# Single and paired swaps in a minibinder for probable monothiol glutaredoxin 2

Target, probable monothiol glutaredoxin 2 (bacterial): MGILSRIKRRLPIVGGDREPRPSEAWTPPTSTRATSPAAEPPPPPPPPRTADEVRSEIEEDVKNHPIVLYMKGSERAPQCGFSAAVVDMLQQLAVPFETRDVIADPVLRQVIKDYSDWPTLPQLYLGGEFVGGCDIVREMHEQGELKKAVEGALQGA

Starting minibinder, the first baseline: SEEFERNFAEAYAELYEEVYSELGEKDAEEFFAMLGRVLGQMDSIDFELFLRSGSDDPDIGSSESILNMFRRIYKHFLKRKQ

Every structure and binding effect described here came from computation; none was measured in the laboratory.

## 1. F4P + M42R

Step 1 joined F4P in helix 1 to M42R in a loop, and the result was a large predicted loss; the baseline stayed. Phe4 had packed against the target's Ile3 and Ile7. Met42 had covered the target's Pro119, while its backbone hydrogen-bonded to Lys8. The model could not place the variant with confidence, so its new contacts are unknown. Proline tends to disrupt helices, which may have contributed.

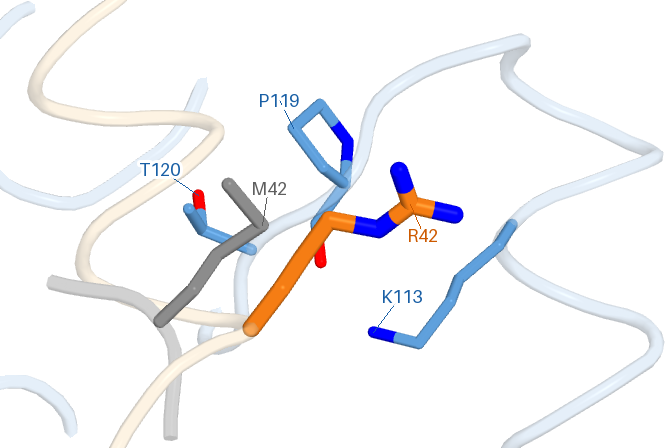
Close-up of M42R laid onto the earlier design's pose, with the old side chain gray, the new one orange and the target's Lys113, Pro119 and Thr120 blue. Throughout, dashed lines are the polar contacts of just the one model drawn; the text counts only contacts that most of the models share.

## 2. S1W + F8L

For S1W + F8L, the predicted effect was strongly negative, and the baseline was kept. Ser1, at the binder's start, had only grazed the target's Ile3, and Trp1 found no lasting contact. In helix 1, Phe8 had packed against the target's Ile7 and Leu11; Leu8 kept only Ile7, and the binder's pose shifted. Leucine's smaller, non-aromatic side chain probably covered less of this greasy patch.

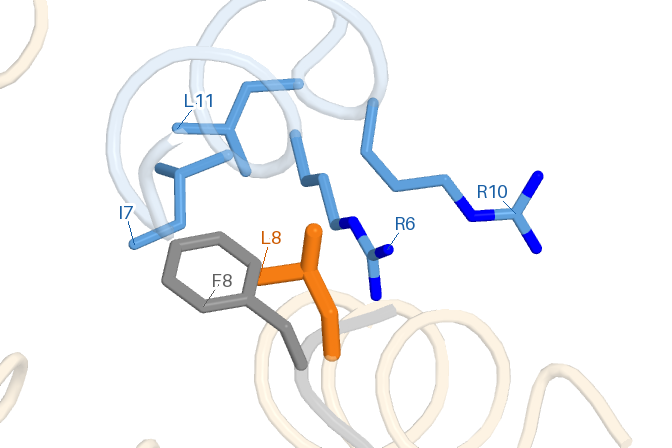
Close-up of F8L near the target's Arg6, Ile7, Arg10 and Leu11.

## 3. F47H + L49K

Both swaps in step 3, F47H and L49K, fell in helix 3, and together they brought a large predicted loss. The baseline did not change. His47 still touched the target's Leu4, as Phe47 had. Leu49 had lain across the target's Arg109, Gln110 and Lys113, whereas Lys49 just brushed Gln110. The pose moved, and Asp43 and Asp46 lost their salt bridges with the target's Lys72. A likely reason is that Lys49 brought positive charge to a patch that already held Arg109 and Lys113.

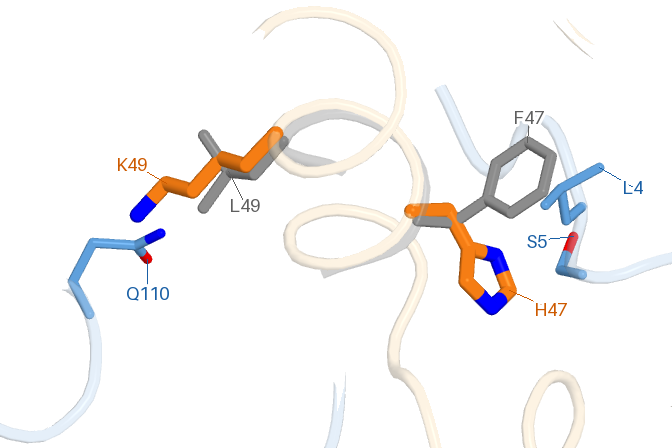
Close-up of F47H + L49K, with the old binder laid onto the new pose, near the target's Leu4, Ser5 and Gln110.

## 4. F32L + M42Y

F32L + M42Y also gave a large predicted loss, leaving the baseline in place. Residue 32, in helix 2, had no steady target contact before or after. Tyr42 gave up Met42's packing on the target's Pro119 and its backbone hydrogen bond to Lys8, keeping a faint touch on Thr120. The pose shifted, and Ser53 lost its hydrogen bond to the target's Asp114. The bulkier, stiffer tyrosine may have fitted this loop poorly.

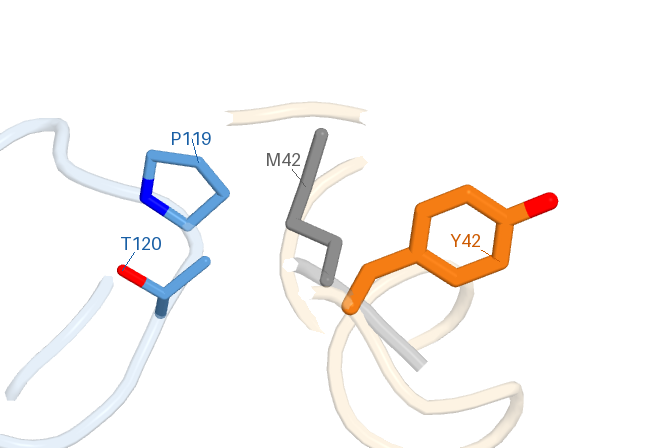
Close-up of M42Y near the target's Pro119 and Thr120.

## 5. F47M + R72Y

Step 5 combined F47M in helix 3 with R72Y in helix 4; its predicted effect was strongly negative, so the baseline stood. Met47 held on to the target's Leu4. Arg72 had both packed against the target's Asp117 and formed a salt bridge with it, and Tyr72 kept only the packing. Asp46 and Phe50 also lost their packing on the target's Lys113. Losing a positive charge opposite Asp117 is a plausible cause.

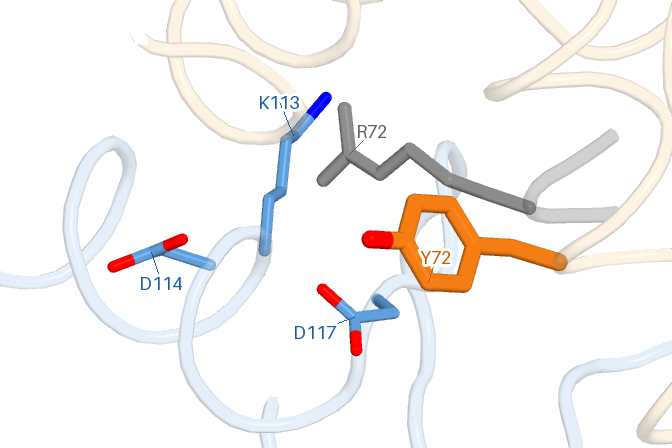
Close-up of R72Y near the target's Lys113, Asp114 and Asp117.

## 6. M34F + D46H

With M34F in helix 2 and D46H in helix 3, the design took a large predicted loss and was not carried forward. Met34 had packed against the target's Trp118. Asp46 had formed salt bridges with three of the target's basic residues, Lys72, Arg109 and Lys113. No trustworthy placement emerged for the variant. Histidine cannot supply aspartate's negative charge, which probably mattered in so basic a pocket.

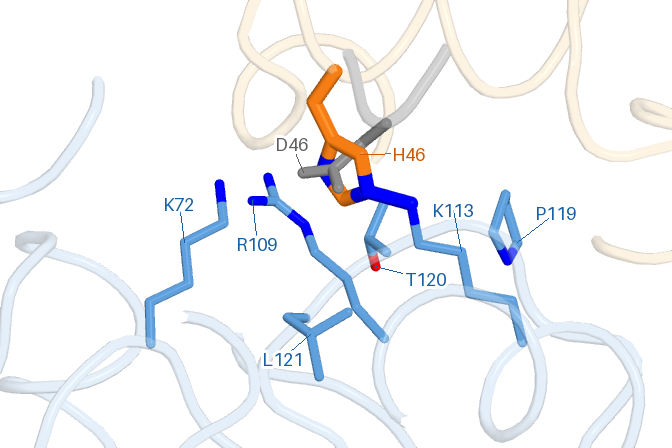
Close-up of D46H near the target's Lys72, Arg109, Lys113, Pro119, Thr120 and Leu121.

## 7. M42Y + I45V

M42Y returned in step 7, now with I45V at the start of helix 3, and again the predicted loss was large. The baseline was unchanged. Met42 had covered the target's Pro119, and Ile45 had packed against the target's Arg109. Valine is only slightly smaller than isoleucine, and the model settled on no reliable pose, so the contacts do not explain the size of the drop.

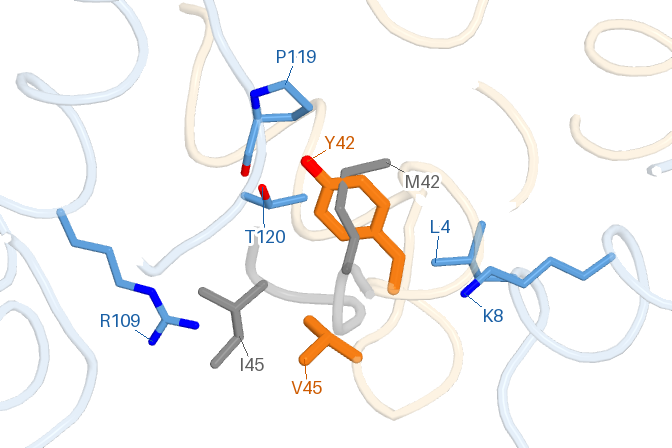
Close-up of M42Y + I45V laid onto the earlier design's pose, near the target's Leu4, Lys8, Arg109, Pro119 and Thr120.

## 8. G36W + D43K

A large predicted loss followed G36W + D43K, and the baseline remained as before. Gly36, in helix 2, had touched nothing on the target. Trp36 packed against the target's Glu19, Pro20, Arg21 and Pro22, and its side chain hydrogen-bonded to the backbone of Pro20. In the loop, Asp43 had bridged the target's Lys72 and Arg109, but Lys43 held no steady contact, and the pose shifted. Like charges probably repelled at position 43, a cost that the new tryptophan contacts did not offset.

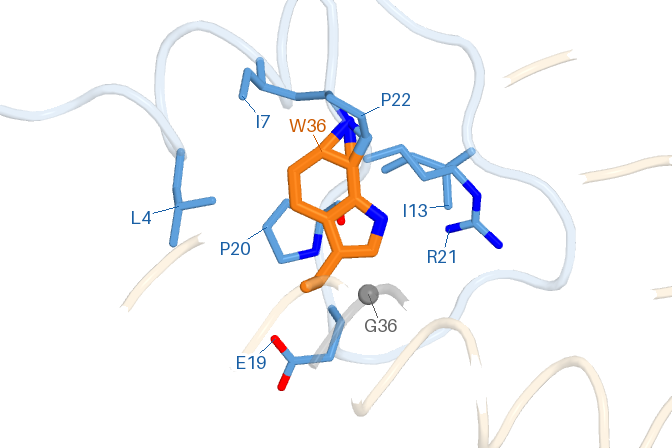
Close-up of G36W near the target's Leu4, Ile7, Ile13, Glu19, Pro20, Arg21 and Pro22.

## 9. E5A + Q41E

Step 9 paired E5A in helix 1 with Q41E in helix 2, and this was a predicted gain: the design became the new baseline. Ala5 lost Glu5's salt bridge with the target's Arg6 and kept only light touches nearby. Gln41 had packed against the target's Phe82; Glu41 did so too, added Thr120, and hydrogen-bonded through its side chain to the backbone of Asp135, despite sitting near that residue's like charge. The new contacts at Glu41 may have outweighed the lost salt bridge, but the two swaps were not tested apart.

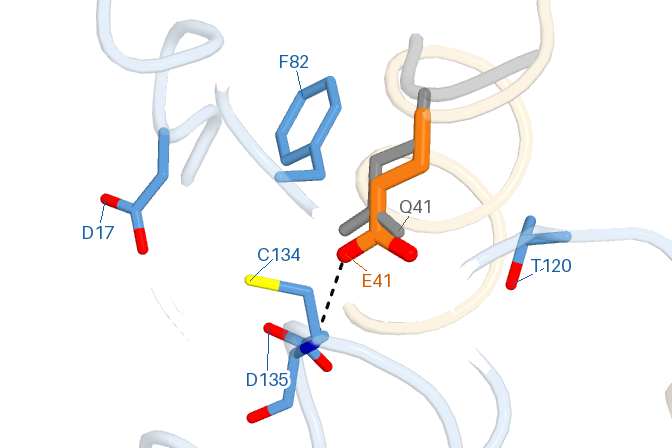
Close-up of Q41E near the target's Asp17, Phe82, Thr120, Cys134 and Asp135.

## 10. I45S + F50Y

Against the new baseline, I45S + F50Y, both in helix 3, produced a large predicted loss and was dropped. Ser45 barely reached the target's Arg109, which Ile45 had packed against. Tyr50 kept Phe50's packing on the target's Asp117, Trp118 and Pro119 and gained a hydrogen bond to the backbone of Asp117, but lost Lys113. Serine's small, polar side chain probably covered Arg109 less well.

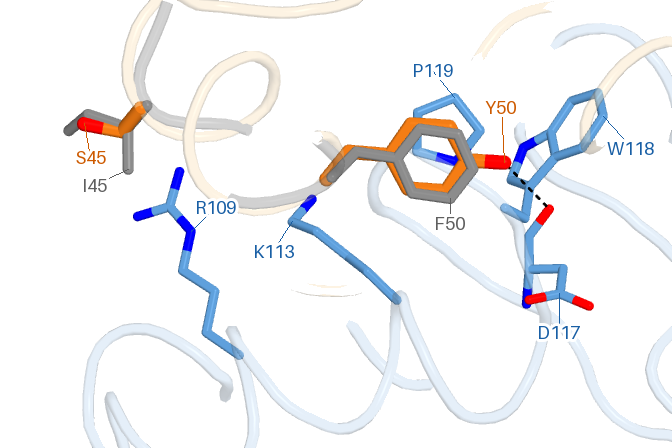
Close-up of I45S + F50Y near the target's Arg109, Lys113, Asp117, Trp118 and Pro119.

## 11. V38Y + R72I

The predicted effect of V38Y + R72I was strongly negative, and the baseline held. Val38, in helix 2, had packed against the target's Trp118 and Pro119. Arg72, in helix 4, had paired with the target's Asp117. The variant's pose was too uncertain to read. Isoleucine, being uncharged, cannot replace arginine's salt bridge, which offers one likely reason.

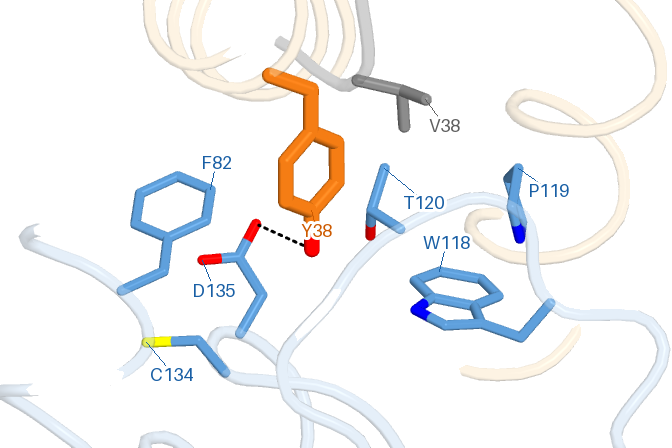
Close-up of V38Y near the target's Phe82, Trp118, Pro119, Thr120, Cys134 and Asp135.

## 12. F50M + H76Q

F50M in helix 3 and H76Q in helix 4 together gave a large predicted loss, so the baseline carried on. Met50 kept the target's Asp117, Trp118 and Pro119 but lost Lys113. Gln76 kept His76's packing on the target's Trp118 and Phe130, and added Asp117 and a hydrogen bond to the backbone of Ser116. Contacts alone do not account for so large a drop, though both swaps removed an aromatic ring beside Trp118.

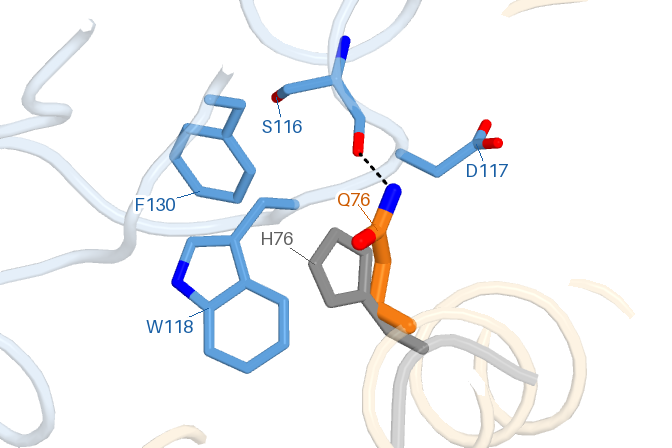
Close-up of H76Q near the target's Ser116, Asp117, Trp118 and Phe130.

## 13. R72M + H76K

Two helix 4 swaps, R72M and H76K, led to another large predicted loss, with no change of baseline. Met72 still packed against the target's Asp117 but could not form the salt bridge. Lys76 hydrogen-bonded to the backbone of the target's Ser116 and kept Trp118, yet lost Phe130. As with tyrosine and isoleucine at position 72, the missing positive charge is a reasonable suspect.

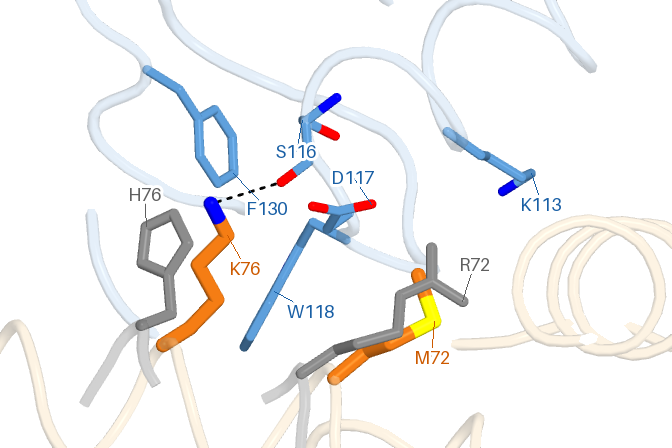
Close-up of R72M + H76K near the target's Lys113, Ser116, Asp117, Trp118 and Phe130.

## 14. E41G + R80Q

Step 14 tried E41G in helix 2 with R80Q in helix 4; a large predicted loss resulted, and the baseline was retained. Glu41 had reached the target's Phe82, Thr120 and the backbone of Asp135, while Arg80 had packed against the target's Ile136. The model gave no dependable pose. Glycine has no side chain with which to make Glu41's contacts, a probable part of the loss.

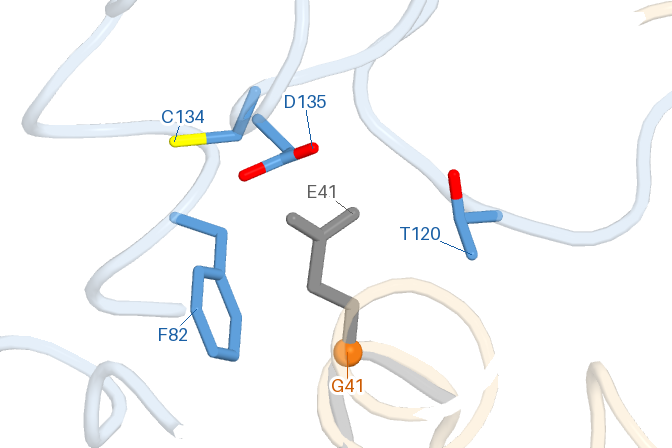
Close-up of E41G laid onto the earlier design's pose, near the target's Phe82, Thr120, Cys134 and Asp135.

## 15. A5W + R37T

A5W + R37T brought a predicted loss, clear but not among the largest, and the baseline stayed put. In helix 1, Trp5 packed against the target's Arg6, Ile7 and Arg10, where Ala5 had made only light touches. In helix 2, Thr37 still packed against the target's Asp135 but lost Arg37's salt bridge with it. Glu41's hydrogen bond to the backbone of Asp135 also disappeared. Losing the charge pairing probably outweighed the extra tryptophan contact.

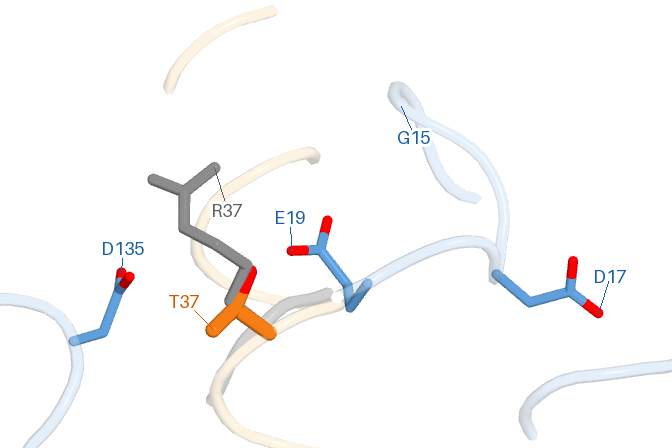
Close-up of R37T near the target's Gly15, Asp17, Glu19 and Asp135.

## 16. V38I + D46Y

V38I in helix 2 with D46Y in helix 3 was predicted to bind far more weakly, a large loss that left the baseline alone. Val38 had packed against the target's Trp118 and Pro119, and Asp46 had bridged Lys72, Arg109 and Lys113. The variant had no reliable pose. Tyrosine, like histidine before it, lacks the negative charge that suits those three basic residues.

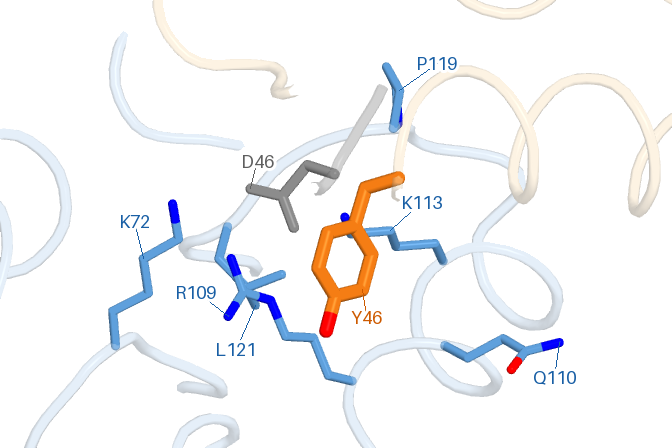
Close-up of D46Y near the target's Lys72, Arg109, Gln110, Lys113, Pro119 and Leu121.

## 17. Y12R + D43E

For Y12R + D43E the predicted effect was essentially neutral, so the baseline was not replaced. Arg12, in helix 1, lost Tyr12's packing on the target's Leu11 and Pro12. The pose shifted, and Phe4 and Phe8 lost contacts with the target's N-terminal segment as well. Glu43 kept both of Asp43's salt bridges, with the target's Lys72 and Arg109. That preserved charge may help explain why the prediction held steady.

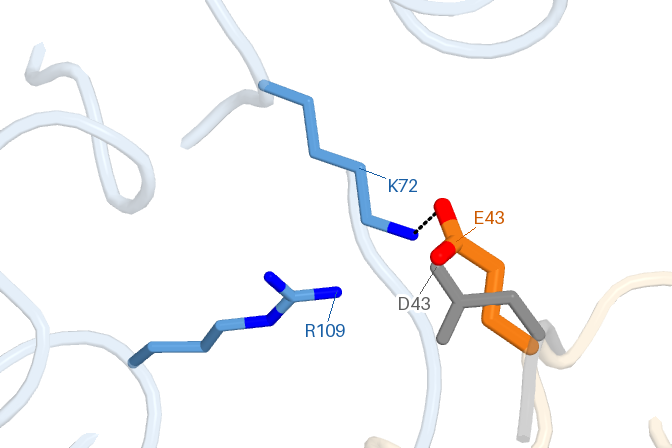
Close-up of D43E near the target's Lys72 and Arg109.

## 18. L49Q + G61Y

L49Q in helix 3 and G61Y in a loop gave a predicted gain, and the design became the baseline. Gln49 gave up Leu49's packing on the target's Arg109, but kept Gln110 and Lys113, retained the backbone hydrogen bond to Gln110, and added a side-chain hydrogen bond to Lys113. Residue 61 had no steady target contact before or after. A polar, neutral side chain plausibly suits this charged surface better than leucine, though G61Y was never separated from it.

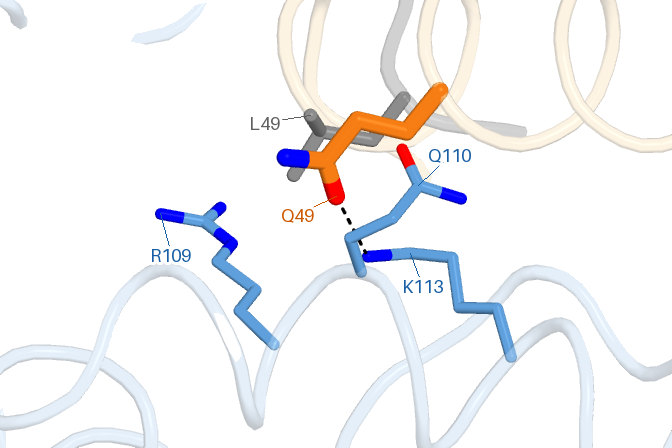
Close-up of L49Q near the target's Arg109, Gln110 and Lys113.

## The final design

The best design overall carries E5A + Q41E + L49Q + G61Y, with a predicted gain over the starting minibinder: SEEFARNFAEAYAELYEEVYSELGEKDAEEFFAMLGRVLGEMDSIDFEQFLRSGSDDPDIYSSESILNMFRRIYKHFLKRKQ

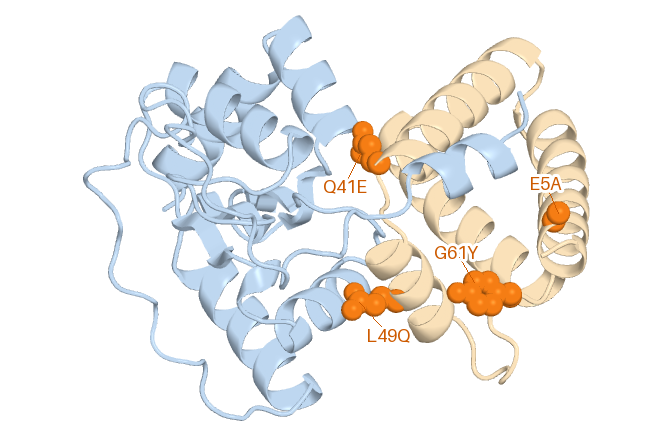
The whole final complex, with the target pale blue, the binder pale orange and the side chains that differ from the start shown as orange spheres.

## What this target wants from a binder

The predictions favor acid facing the target's basic patch of Lys72, Arg109 and Lys113. Position 46 did badly as histidine or tyrosine, and position 43 did badly as lysine but tolerated glutamate. Nearby, position 49 favored glutamine over leucine, while lysine there went with a large loss.

Arginine suits the acidic spots: Arg72 beside Asp117, where tyrosine, isoleucine and methionine all accompanied large losses, and Arg37 beside Asp135. Position 41 favored glutamate, despite its closeness to Asp135.

Around Trp118 and Pro119, the predictions favor keeping Val38, Met42, Phe50 and His76. Even modest changes there came with large losses, and new hydrogen bonds at positions 50 and 76 did not prevent them. Helix 1 looks more forgiving at positions 5 and 12, though not clearly at Phe4 or Phe8.

What to avoid is positive charge at positions 43 and 49, loss of charge at 46 and 72, and large additions such as Trp36 that are not shown to pay for themselves. Because every step paired two swaps, each of these lessons remains a leaning rather than an isolated effect.